Interviewer: What are the target and the starting design, and how do they sit together?

Designer: The target is Transportin-1 from Mesangiospermae, possibly just one domain of it: MISRLNHVHQEISPIVATVVSCLVPILQHAEGLNKSLVENSAITLGRLAWVCTELVSPHMEHFMQSWCTALSMIRDTVEKEDAFWGLCAMVRANPSGALSSLIYMCKAIASWHVRMT

The starting design is a 66-residue minibinder: SFELKIEAIQAAKEAIRQRLEELDDDDDDDDDDDDDEEEMIELQEQAIDLLDEEEEEVREEMEAAA

It has two helices joined by an acidic loop, and no reliable placement on the target. All structures and outcomes here come from computer prediction, with nothing measured in an assay.

Interviewer: What do L4W and E54I do together?

Designer: They are expected to reduce affinity. Trp adds bulk to the binder's first helix and Ile removes a charge from its second, but the placement stays uncertain, so contacts offer no explanation.

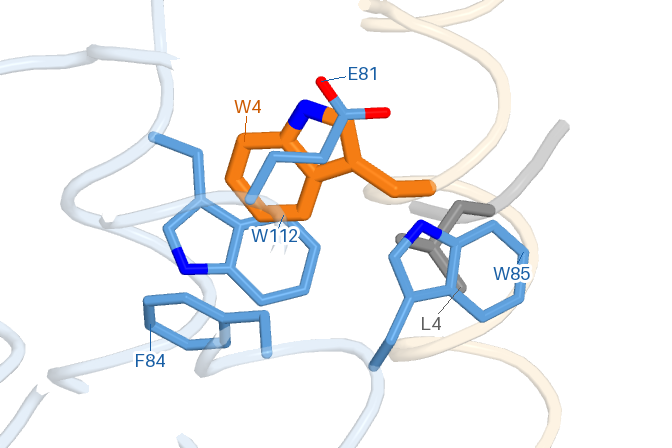
L4W near target Glu81, Phe84, Trp85 and Trp112, with the old side chain gray, the new one orange and target residues blue. Throughout, dashed lines are the polar contacts of just the one model drawn; the text counts only contacts that most of the models share.

Interviewer: What about Q18R, in the first helix?

Designer: Predicted affinity is essentially unchanged. Even with the added positive charge, the binder has no settled position.

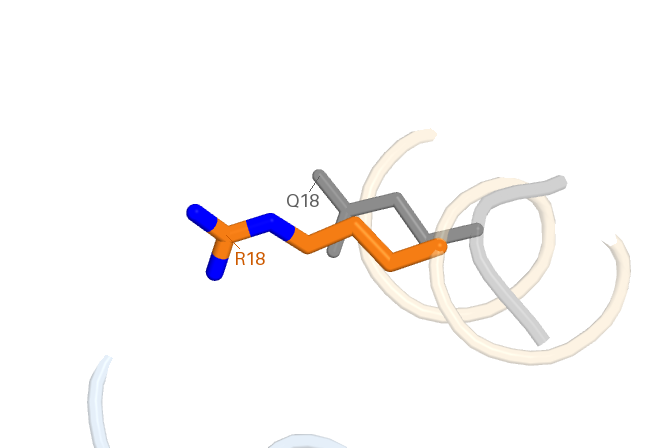
Q18R, with no target residue close enough to draw.

Interviewer: And A8R, in the same helix?

Designer: It is expected to reduce affinity. A long, charged side chain replaces a methyl group, again without a pose dependable enough to say why that matters.

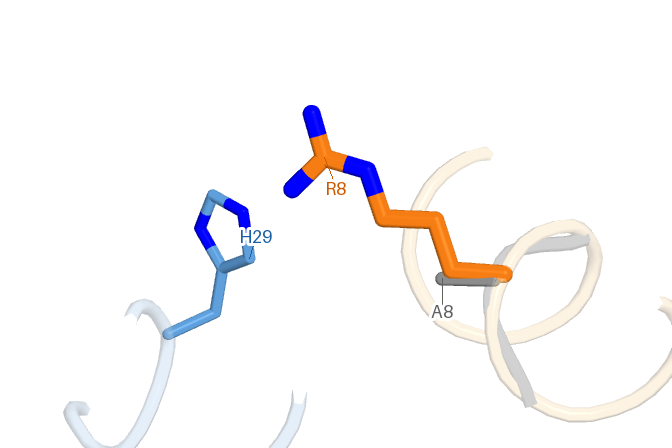
A8R near target His29, with the old binder laid onto the new pose.

Interviewer: What happens with A8L?

Designer: That is expected to enhance affinity greatly. The binder now takes a defined position, with Leu8 against the target's Phe84, Leu87, Cys88 and Ile109. This hydrophobic patch plausibly needs more bulk than Ala offers and is a poor home for Arg's charge. The variant becomes the template, the design that further substitutions are made on and compared with.

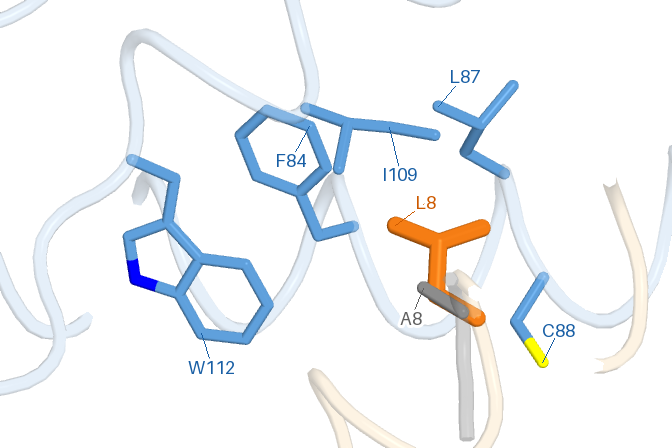
A8L among target Phe84, Leu87, Cys88, Ile109 and Trp112.

Interviewer: How does E7D with D27H compare?

Designer: The pair is expected to enhance affinity, and both enter the template. The binder's Glu7 already lies against target Cys88 and forms a salt bridge with Arg92. The shorter Asp keeps both contacts and adds a backbone hydrogen bond with Arg92. Binder position 27, in the loop, has no lasting contact either way. Asp7 is thus the likelier contributor, though this variant cannot separate the two.

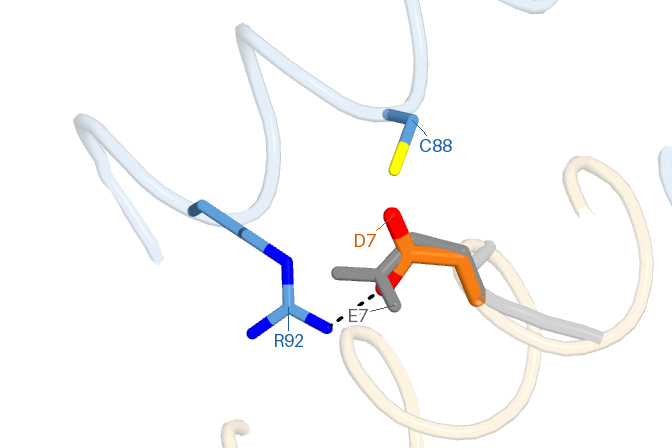
E7D beside target Cys88 and Arg92.

Interviewer: What does E14Q do?

Designer: It leaves predicted affinity about the same, so Glu stays. The binder's Glu14 also forms a salt bridge with target Arg92, which neutral Gln only grazes. That bridge seems dispensable, perhaps because Asp7 still pairs with the same arginine.

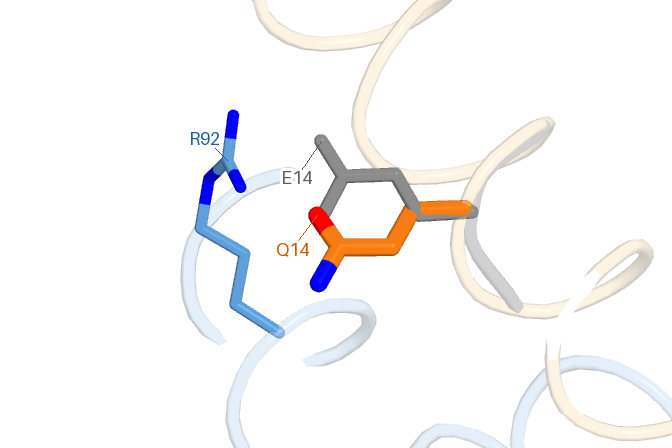
E14Q beside target Arg92.

Interviewer: And A12V, Q18R and A65S together?

Designer: No real change in affinity is expected, and the template stands. In the first helix, Val12 keeps Ala's contact with target Met105 and adds Val91, while position 18 just brushes target Pro95 as either residue. Ser65, near the binder's end, picks up target Met116. However, the binder's Asp7 loses its backbone hydrogen bond, so gains and losses may cancel.

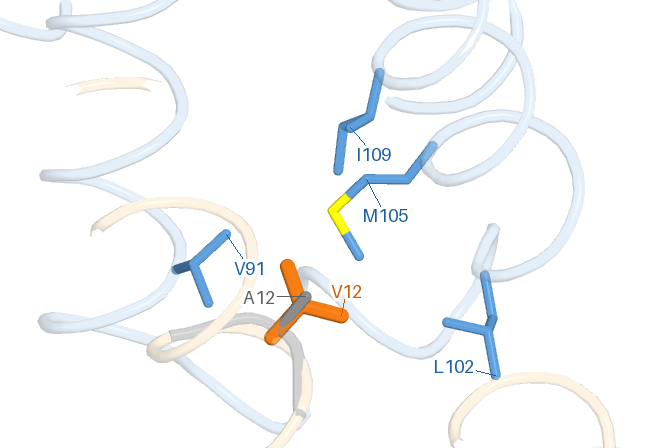
A12V near target Val91, Leu102, Met105 and Ile109.

Interviewer: What about L43F, L50F and A65S, all in the second helix?

Designer: They are expected to enhance affinity, and all three join the template. The binder's Leu43 hardly reaches target Leu102, whereas Phe43 rests on Leu102 and Ile103. Phe50 reaches target Cys106 and Ala110, where Leu had no stable contact, and Ser65 again meets Met116. The larger rings probably span the gap to this nonpolar surface, but no single substitution can take the credit.

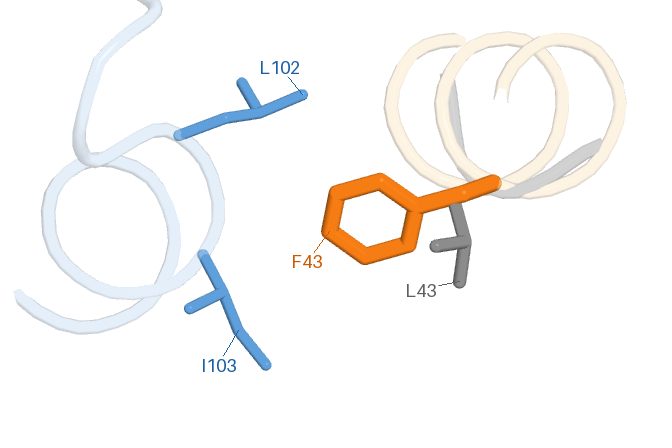
L43F against target Leu102 and Ile103.

Interviewer: Suppose D7E and S65A restore two starting residues?

Designer: That is expected to reduce affinity. Glu7 retains the contact with target Cys88 and the Arg92 salt bridge but lacks the backbone hydrogen bond, and Ala65 nearly loses target Met116. This agrees with a preference for Asp at binder position 7, although either reversal could matter.

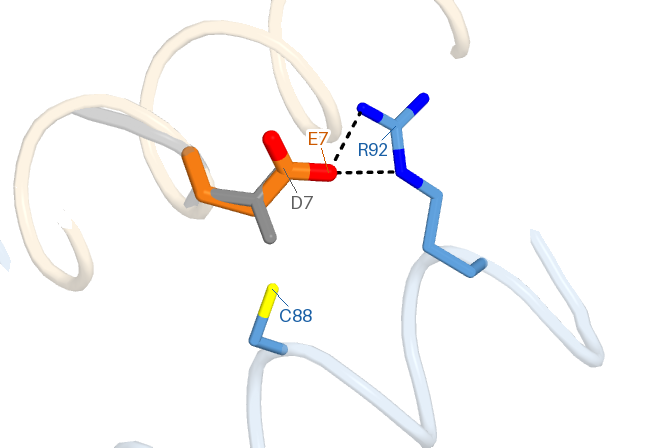
D7E beside target Cys88 and Arg92.

Interviewer: How do Q10K, I16V and F43G fare?

Designer: Together they are expected to reduce affinity. Binder position 10 only skims target Arg92 before and after, and Val16 keeps Ile's contact with target Leu102 while adding Leu99. Gly43, however, gives up Phe's packing on Leu102 and Ile103. Glycine also tends to destabilize helices, making it the main suspect, though it is not tested alone.

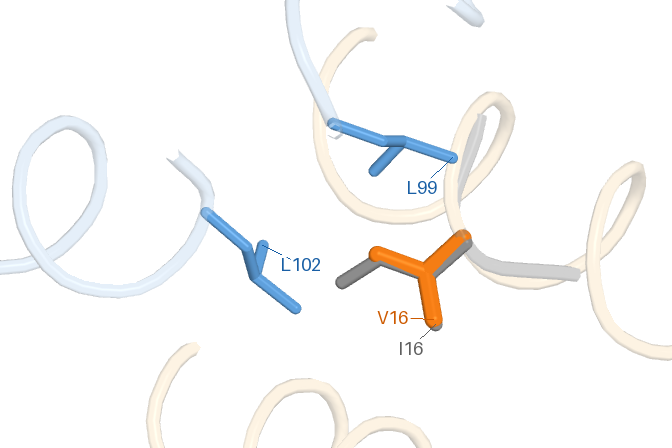
I16V near target Leu99 and Leu102.

Interviewer: What about A11W with R19L?

Designer: They are expected to reduce affinity sharply, and the binder no longer has a trustworthy pose. In the template, Ala11 sits against target Val91 and Arg92, and Arg19 lies on target Leu99. Trp may be too big for the space Ala occupies, but replacing Arg19 could also contribute.

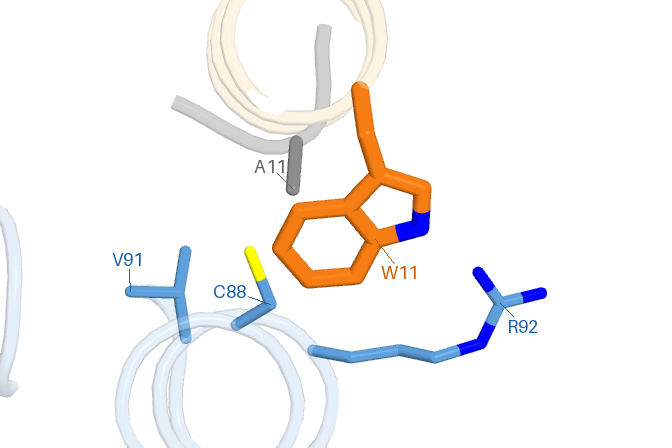
A11W near target Cys88, Val91 and Arg92.

Interviewer: And E54W by itself?

Designer: A large reduction in affinity is expected. The binder's Glu54 touches target Ala110, and Trp extends that to Cys106 and Ile109. Elsewhere, binder Leu8 gains target Trp112 and Gln18 gains Pro95. But binder Lys5 loses its hydrogen bond to the backbone of target Ile109, Ile9 loses its packing there, and the Glu14 salt bridge goes. The bulky ring seems to win its contacts by displacing the first helix.

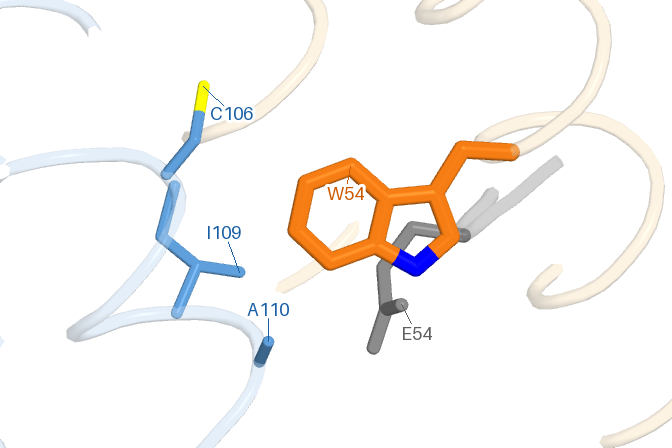
E54W near target Cys106, Ile109 and Ala110.

Interviewer: What does Q44Y do?

Designer: It is expected to enhance affinity, and is carried into the template. Gln44, in the binder's second helix, makes only glancing contact with target Leu102, while Tyr packs against it. An aromatic ring probably covers that leucine better than a polar amide can, and here the effect belongs to one substitution.

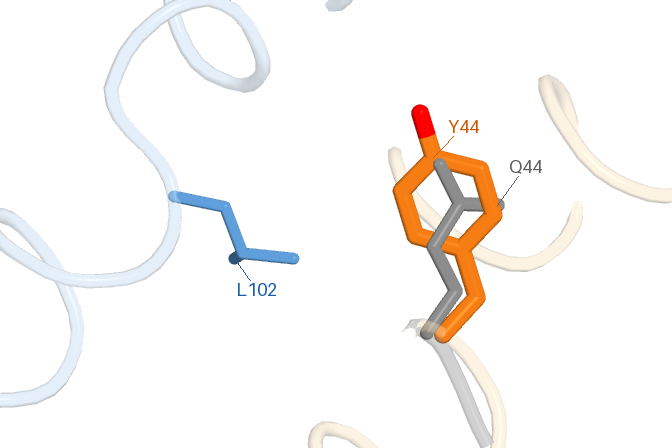
Q44Y against target Leu102.

Interviewer: What about an aromatic ring in the first helix, with D7F?

Designer: It is expected to reduce affinity. Phe touches target Cys88 and Arg92 but has neither Asp's salt bridge nor its hydrogen bond. Further along the binder, Ala11 and Glu14 lose Arg92, and Ala12 loses target Met105. A small acidic residue here appears to help seat the whole stretch.

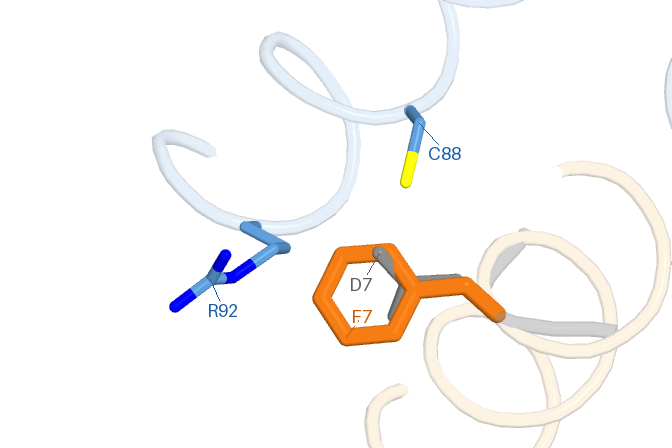
D7F beside target Cys88 and Arg92.

Interviewer: How about A12V, E54L and E60R?

Designer: Affinity is expected to stay roughly level, so none is kept. Val12 again adds target Val91, Leu54 adds target Ile109 to Ala110, and binder position 60 stays out of steady contact. Meanwhile, binder Lys5 loses its hydrogen bond to Ile109 and Phe50 loses Ala110, which may offset the new packing.

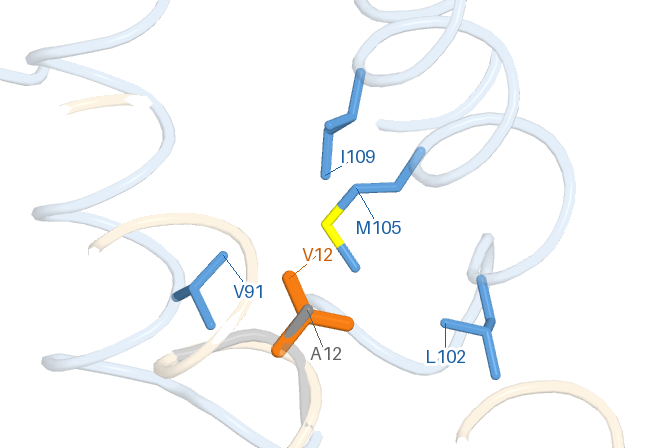
A12V near target Val91, Leu102, Met105 and Ile109.

Interviewer: What happens with A11P?

Designer: It is expected to reduce affinity substantially. Pro11 still touches target Arg92 but loses Val91. The binder's Asp7 loses both Cys88 and its salt bridge, and Ala12 loses Met105. Proline lacks the backbone hydrogen that helical bonding requires, so it probably distorts the helix in the middle of its binding face.

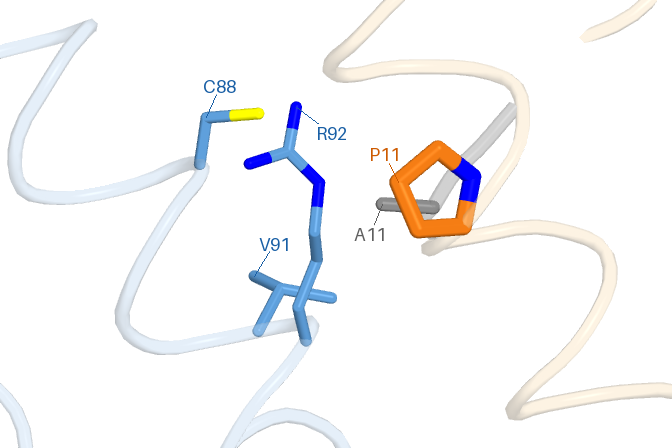
A11P near target Cys88, Val91 and Arg92.

Interviewer: And D36E?

Designer: No appreciable shift in affinity is predicted, and Asp remains. The substitution preserves the charge at a position in the binder's second helix where neither residue engages the target steadily.

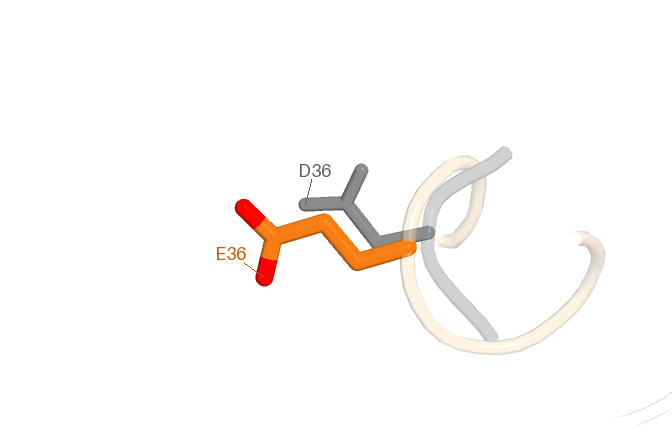
D36E, with no target residue near enough to show.

Interviewer: What do L23I, E54L and E61L do?

Designer: They leave expected affinity much as it is, and the template holds. Binder positions 23 and 61 have no persistent contact before or after. Leu54 once more adds target Ile109 to Ala110, with no apparent benefit from the extra hydrophobic contact.

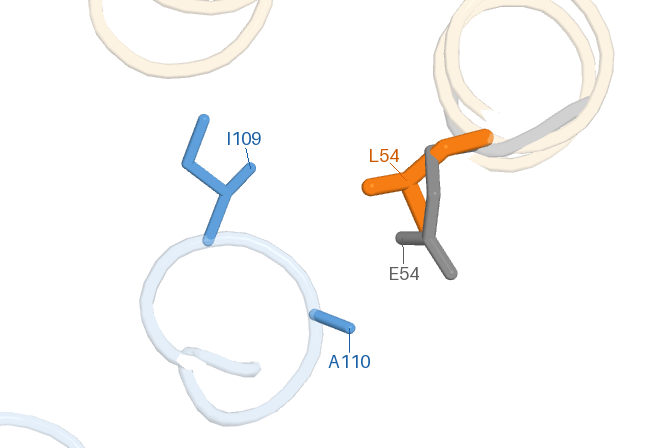
E54L near target Ile109 and Ala110.

Interviewer: Which design comes out best overall?

Designer: The template carrying E7D, A8L, D27H, L43F, Q44Y, L50F and A65S: SFELKIDLIQAAKEAIRQRLEELDDDHDDDDDDDDDEEEMIEFYEQAIDFLDEEEEEVREEMEASA

It is expected to have far higher affinity than the start, and its interface is predicted with confidence. Both helices lie on the target, although Ser65's contact with target Met116 is not evident in this final model.

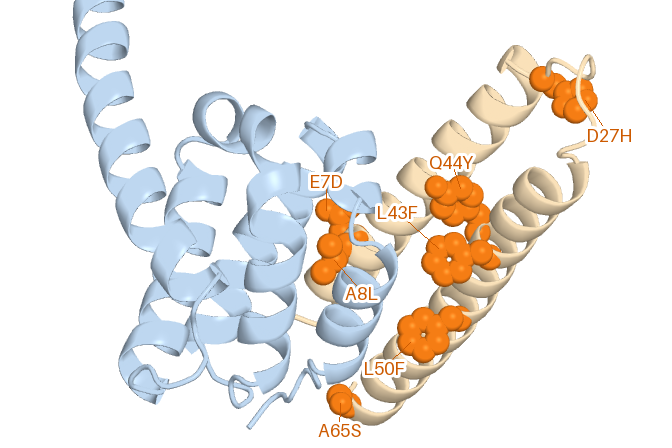
The final complex, with the target pale blue, the binder pale orange and side chains that differ from the start as orange spheres.

Interviewer: So what does this target want from a binder?

Designer: The predictions favor a hydrophobic anchor, Leu at binder position 8, in the patch formed by target Phe84, Leu87, Cys88 and Ile109. Beside it, they favor a short acid, Asp7, paired with target Arg92, and a small, helix-friendly Ala11 against Val91. In the model, binder Phe2, Leu4 and Lys5 extend the interface over the target loop bearing Trp112, Val114 and Met116.

On the second helix they favor aromatic rings over the target's nonpolar surface: Tyr44 on Leu102 and, with evidence only from combined substitutions, Phe43 on Leu102 and Ile103 and Phe50 on Cys106 and Ala110.

They argue against Arg at binder position 8, Phe at 7, Pro at 11 and Trp at 54, and less directly against Trp at 11 and Gly at 43. Added bulk appears useful where it closes a gap while leaving the first helix's contacts intact.